The starting design was a nanobody (VHH) modelled against a zinc finger CHC2-type domain-containing protein from Eubacteriales. It sat with CDR3 running alongside a target strand, while CDR1, CDR2 and part of the framework gathered around the beginning of a target helix. Binding was never measured, and every structure and outcome described here came from a model that predicts structures.

Target sequence: MEASKVIRKVHMDCPLCDKKHDVEERKRLASITIKGDKVDYEEHFFYCINADEEEREFETGAMANENLLNARNAYRVLHGLLTSEY

Starting nanobody: EVQLVESGGGLVQPGGSLRLSCAASGFTGSFDFMAWYRQAPGKGRELVAGIDKGGNTNYADSVKGRFTISRDNAKNTLYLQMNSLRPEDTAVYYCAAETFEGGGPVSLDIYWGQGTLVTVSS

Predicted complex (target, then binder):
Amino acid sequence: MEASKVIRKVHMDCPLCDKKHDVEERKRLASITIKGDKVDYEEHFFYCINADEEEREFETGAMANENLLNARNAYRVLHGLLTSEY
Amino acid sequence: EVQLVESGGGLVQPGGSLRLSCAASGFTGSFDFMAWYRQAPGKGRELVAGIDKGGNTNYADSVKGRFTISRDNAKNTLYLQMNSLRPEDTAVYYCAAETFEGGGPVSLDIYWGQGTLVTVSS
């Protein structure tokens, strides 16, 4: 079971099921490596209940950009904390 | 009426390059976000790369370092430079324009082009 939480529903023309419907926006804690550092951040994704259970997650371009910005902001905070100690 | 017209698809050998273009018309401003998606047979459309008005980009892990997205906001034109192409890149590539409806409930408008076929095969 994925450790994720529904935040809201977004009405869109869903790329997975090809229907215009309210798609769940969910969040989870994720990790990514940026310039050699492991960075934890809040990842958002869309969840289509109409798709096969194994392939319900997707991102739109806007959401992928938000996730990338969130990860990069977490990296910046980590570096700021490290540099401010010295 | 918003129309997106893709061009530049074709047949190319592994390791080759293609440049896709997408001309958008029928919209009086610029889109908040534009993106390339692709759809292989039997699969849903997946995001390949995206770019916002300010030029901030994102890429699927499978294409990072090989594909470059760019846009011309004045012309509402989107580009995808595809290098080091692999057979697994074979798909119909769709241009998408994304915008939020102003002032209302959370709603994402996605406008789709008709697609351009990219085949990578020896």

Residues are numbered sequentially along each chain, not by an antibody scheme. At the strand, the binder's V106 and L108 made backbone-to-backbone hydrogen bonds with target H11, and the L108 side chain lay against target M12 and T60. At the helix, binder E98 touched target T60 and hydrogen-bonded to the backbone of target G61 and A62, while binder F33 covered target G61, A62 and N65. The binder's Y37 and N58 also bonded to the G61 backbone, with N58 resting on target A64 and N65. From the framework, L47 leaned on target G61 and W112 on target P15.

The first design carried P105R in CDR3, a swap that was predicted to impair binding. The proline had no lasting contact with the target, yet with arginine there the nanobody could not be placed with confidence. Proline restricts the backbone, so it may have helped shape the loop just ahead of the residues that paired with target H11. The starting design was kept.

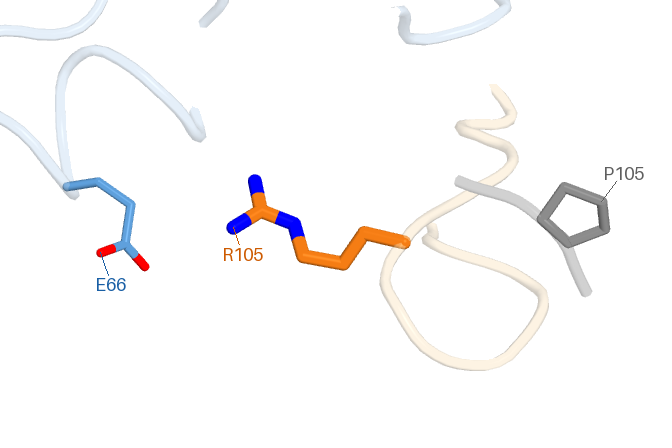
P105R is shown near target E66, with the old side chain in gray, the new one in orange and the target residue in blue. Here and below, any dashes link polar atoms that lie close in one sampled model; the description keeps to bonds found in a majority of the models.

V106F/L108N, also in CDR3, was expected to hurt. Both original residues had bonded to the backbone of target H11, and the leucine had also nestled against target M12 and T60. No reliable pose emerged for the variant. Backbone hydrogen bonds can still depend on side chains: valine favors an extended strand, and a polar asparagine is a poor substitute for leucine beside a methionine. Either swap could have been responsible.

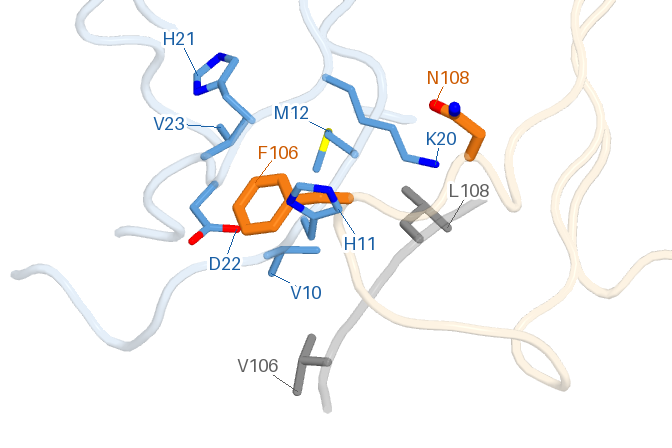
V106F/L108N is shown with target residues including V10, H11, M12 and K20.

The CDR3 swap G102E was predicted to improve binding. Neither the glycine nor the glutamate held a steady contact with the target in this comparison, but the nanobody shifted. Binder N56 now met target L69, binder N58 met target L68, and binder E98 gained a hydrogen bond to target T60. In exchange, binder L47 left target G61, and N58 gave up its bond to G61 and its contact with target A64. The benefit may have been indirect, perhaps through a less flexible loop. G102E was carried forward in the best design so far.

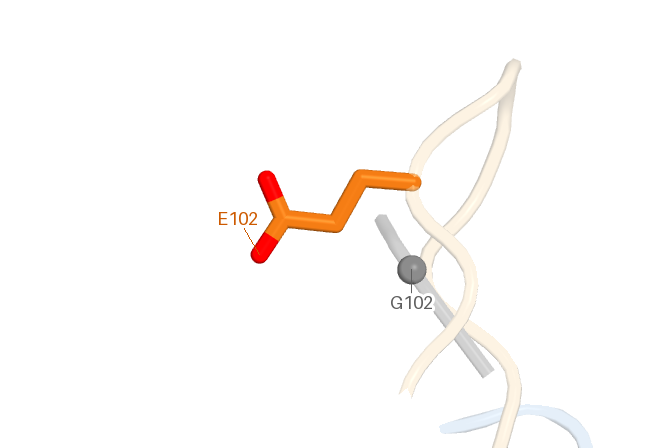
G102E is shown with no target residue near enough to be drawn.

Adding G54F/N56H in CDR2 was expected to reduce affinity. G54 had made no regular contact, whereas N56 had bonded through its backbone to target N65 and rested on target L69. Both new rings settled against target Y86 instead. Elsewhere, binder L108 picked up target T60 and binder E98 lost its packing against target A62. Contact with Y86 appeared to be a poor trade for a hold on the helix, though the two swaps were not separated here.

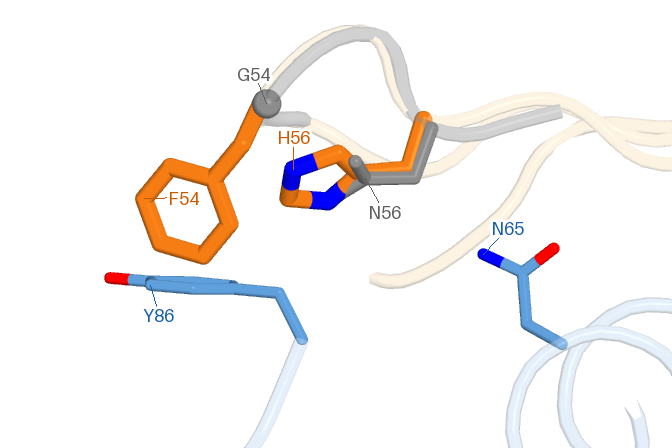
G54F/N56H is shown with target N65 and Y86.

G54Y on its own was predicted to diminish binding. Like the glycine before it, the tyrosine found no stable partner on the target, so the contacts did not explain the loss. One possibility is that this part of CDR2 needed a backbone shape that glycine adopts more easily than other residues do.

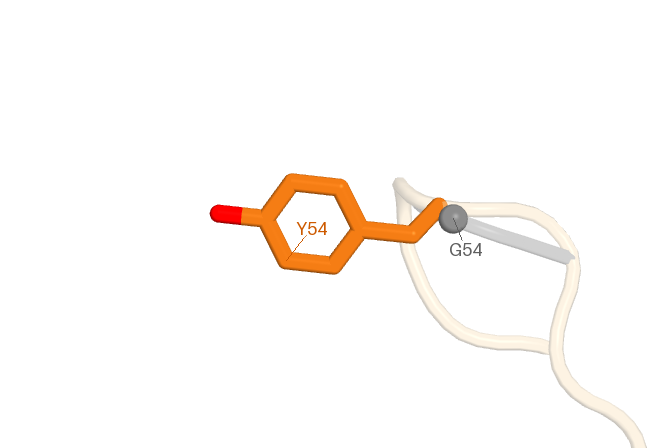
G54Y is shown without target residues, as none lay close enough.

For T57E/L108D, the prediction was a large drop in affinity. In CDR2, T57 had only grazed target N65 and R72. L108, by contrast, had paired with target H11 and tucked against target M12 and F46. The variant had no trustworthy placement. Putting a carboxylate against methionine and phenylalanine would strip it of water without offering a countercharge, which made L108D the likelier culprit, although T57E could have contributed.

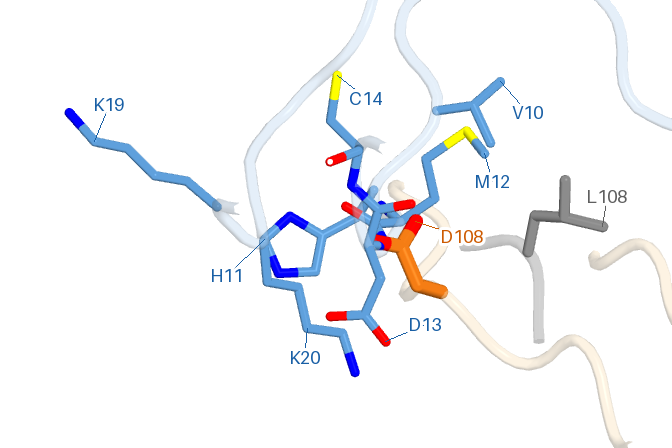
L108D is shown with target residues including V10, H11, M12 and D13.

The single CDR3 swap E98H was expected to hurt badly. The glutamate had hydrogen-bonded to target T60 and to the backbone of target G61 and A62, and with histidine the model no longer settled on a pose. The first turn of a helix exposes backbone NH groups that lack partners within the helix, and a negative carboxylate suits them well. A mostly neutral histidine ring probably could not cap the helix in the same way.

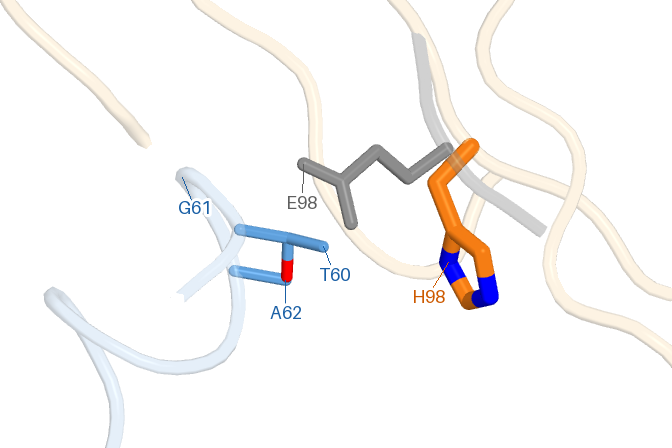
E98H is shown with target T60, G61 and A62.

In CDR1, F33L was predicted to impair binding severely. The phenylalanine had lain across target G61, A62 and N65, whereas the leucine design could not be positioned reliably. Glycine and alanine leave a helix surface shallow and its backbone accessible, which suits a broad, flat ring. Leucine is also hydrophobic, so the result suggested that size and shape mattered here.

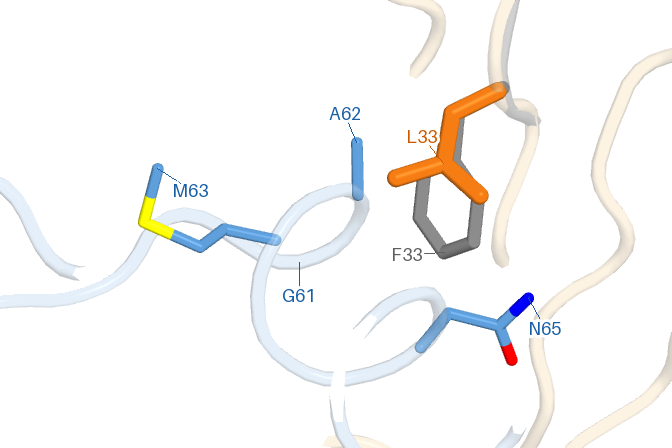
F33L is shown with target G61, A62, M63 and N65.

D52L/E98D was expected to reduce affinity sharply. D52, in CDR2, had just brushed target N65, while E98 had made the hydrogen bonds at the start of the target helix. No convincing complex was found after the swaps. Aspartate keeps the charge of glutamate but is a methylene shorter, so it may have fallen short of the helix. The simultaneous change at position 52 left that explanation unproven.

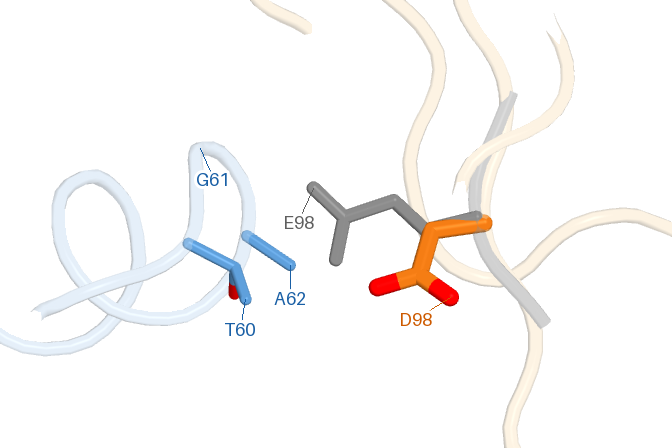
E98D is shown beside target T60, G61 and A62.

Tried alone, D52F was predicted to diminish binding greatly. Although the aspartate had scarcely touched target N65, replacing it left the pose uncertain. A bulky ring may have crowded the helix, or the aspartate may have supported the shape of CDR2. This sensitivity also meant that the previous loss could not safely be assigned to E98D.

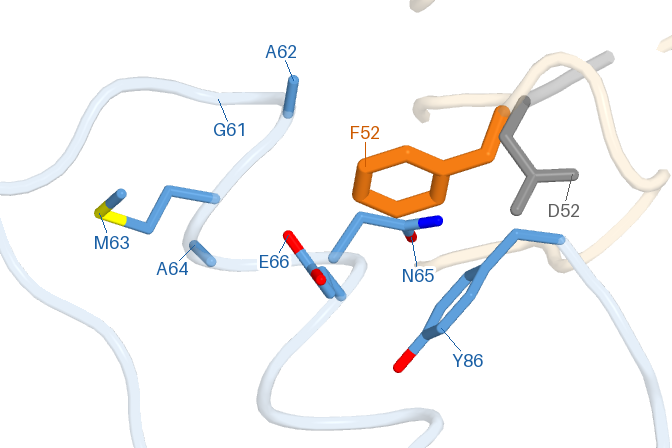
D52F is shown with target residues including G61, A62, N65 and Y86.

The CDR2 pair D52E/G54P was expected to hurt a great deal. The original residues had offered only the light touch of D52 on target N65, yet the variant lacked a dependable pose. Keeping the negative charge was not enough in this combination. The longer glutamate may have fitted poorly, or proline may have denied the loop a conformation open to glycine.

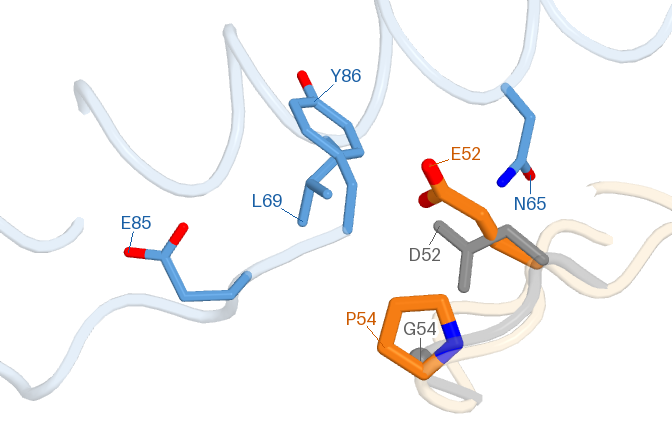
D52E/G54P is shown with target N65, L69, E85 and Y86.

With D52V/D109Q, affinity was predicted to fall. Valine skimmed target N65 as the aspartate had, and position 109 in CDR3 stayed in marginal contact with target K20. Binder N58 gained packing on target N65, but binder N56 lost target L69 and binder E98 no longer packed against target A62. A disturbed fit along the helix or the removal of a negative charge near K20 could each have accounted for the result.

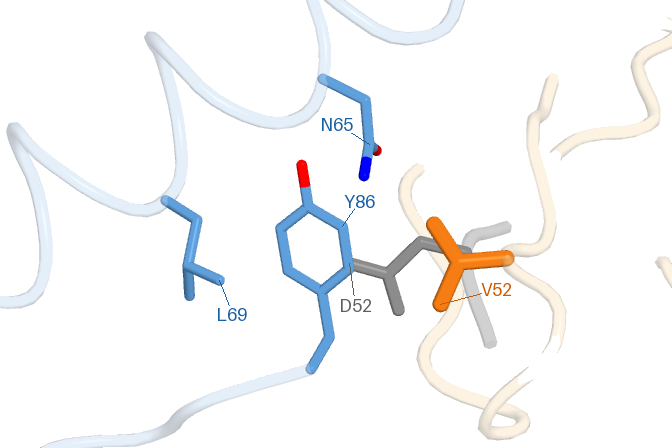
D52V is shown with target N65, L69 and Y86.

S107W, in the strand-pairing stretch of CDR3, was predicted to impair binding. Both serine and tryptophan rested on target H11, but the nanobody moved. Binder L47 returned to target G61, and binder N58 regained target A64 and bonded to target N65. Meanwhile, the contacts with target L68 and L69 and the E98 bond to target T60, all of which had arrived with G102E, disappeared. The large ring seemed to push the nanobody back toward its starting position.

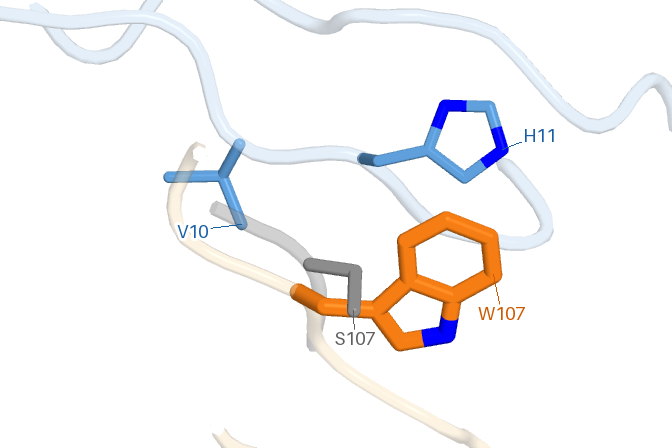
S107W is shown with target V10 and H11.

F33Y was expected to enhance affinity. Tyrosine covered the same target residues as phenylalanine, G61, A62 and N65, and the only other change was that binder N58 let go of target L68. The contacts therefore did not explain the gain, though a hydroxyl might suit the polar surroundings of N65. Together with F33L, the result pointed to a preference for an aromatic ring. The best design so far now carried F33Y/G102E.

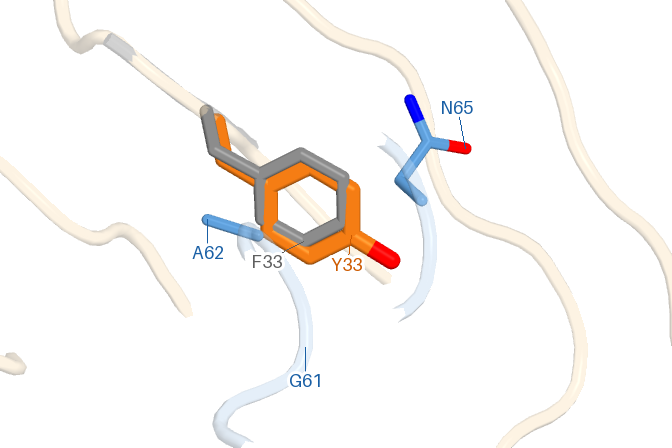
F33Y is shown with target G61, A62 and N65.

N58Q/L100 spanned CDR2 and CDR3: written in full as N58Q/F100L, the pair was predicted to boost binding. Glutamine lay against target N65 as asparagine had. F100 had pressed on target V10, whereas leucine only brushed target R8 and V10, and binder V106 gained contact with R8. The smaller residue may have let CDR3 settle closer to the strand, or the longer amide may have fitted the helix better. Neither swap could be credited alone, and both joined the best design so far.

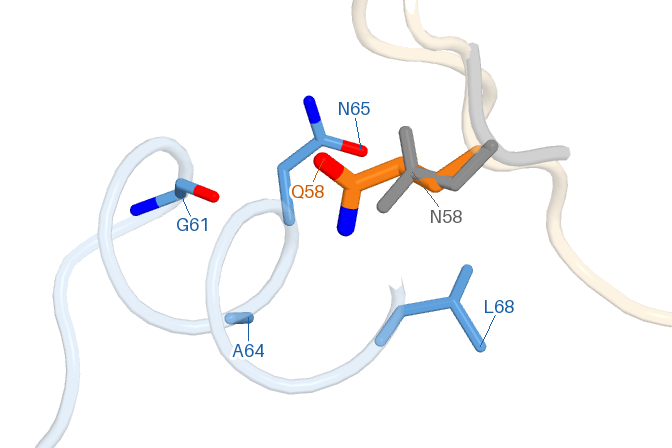
N58Q is shown with target G61, A64, N65 and L68.

On that background, D52T was expected to hurt. Threonine kept the faint contact with target N65, and binder Q58 gained a hydrogen bond to that residue, but the backbone of binder T57 lost its bond to target R72. Since even a small polar replacement was unfavorable, the aspartate may have served to hold CDR2 in place along the helix.

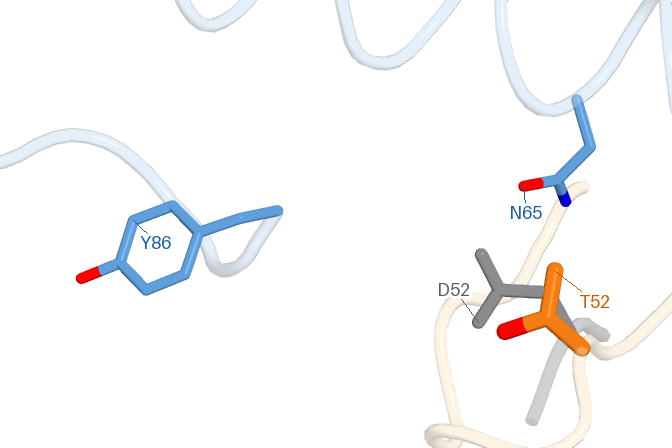
D52T is shown with target N65 and Y86.

L108V/I110L in CDR3 was predicted to reduce affinity steeply. L108 had paired with target H11 while contacting target M12, F46 and T60, and I110 had also leaned on T60. The variant could not be docked with confidence. Both swaps preserved hydrophobicity, so fit was the likely problem: valine has less reach than leucine, and leucine branches at a different point from isoleucine.

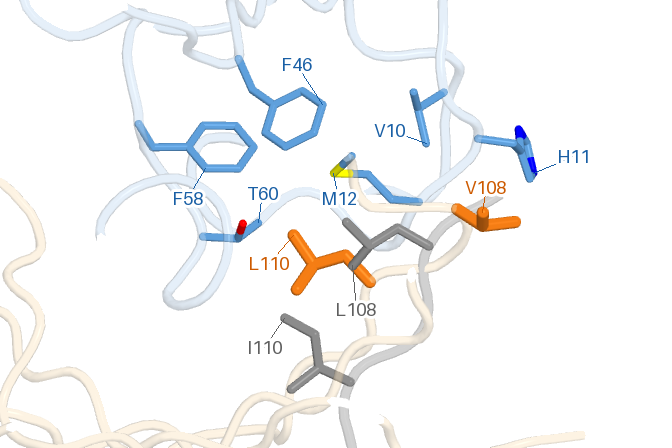
L108V/I110L is shown with target residues including H11, M12, F46 and T60.

L100F/L108Y was expected to impair binding heavily. L100 had been at the fringe of target R8 and V10, and L108 had sat against target M12, F46 and T60. No credible pose remained after the swaps. Phenylalanine at position 100 had been compatible with a defined pose in earlier designs, so suspicion fell more on the tyrosine, which may have been too large or polar for that site, although it was not tested alone.

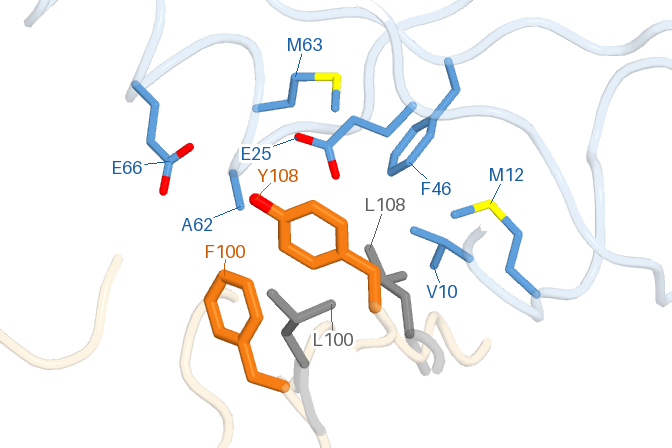
L100F/L108Y is shown with target residues including V10, M12 and F46.

The best design overall carried F33Y/N58Q/F100L/G102E. It was predicted to bind far better than the starting nanobody, with moderate confidence in the modelled interface. In this complex, binder E102 formed a salt bridge with target R8, a contact not seen when the swap was introduced, and binder D109 formed another with target K20.

Final nanobody: EVQLVESGGGLVQPGGSLRLSCAASGFTGSFDYMAWYRQAPGKGRELVAGIDKGGNTQYADSVKGRFTISRDNAKNTLYLQMNSLRPEDTAVYYCAAETLEEGGPVSLDIYWGQGTLVTVSS

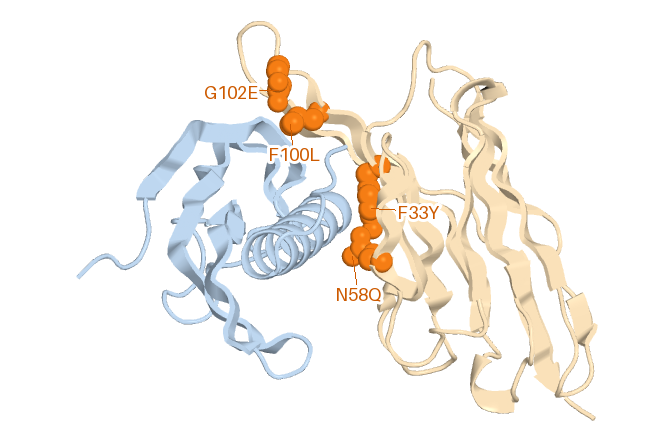
The whole final complex is shown with the target in pale blue, the binder in pale orange and the side chains changed by F33Y/N58Q/F100L/G102E as orange spheres.

The predictions favored a binder that held both the target's helix and its strand. At the helix, they favored glutamate at binder position 98 to bond with target T60, G61 and A62, and an aromatic ring at position 33, preferably tyrosine, to lie over target G61, A62 and N65. Binder N56, T57 and Q58 extended that hold along target N65, L69 and R72, with Q58 favored in combination with L100. At the strand, they favored binder V106 and L108 pairing with target H11, the leucine seated against target M12, F46 and T60 with binder I110 alongside, and acidic residues at positions 102 and 109 facing target R8 and K20. They argued against histidine at binder position 98, leucine at 33, tryptophan at 107, and every combination that made position 108 smaller, larger or polar. They also favored leaving binder D52, G54 and P105 alone, since replacing them was predicted to diminish binding even though they made little or no contact with the target.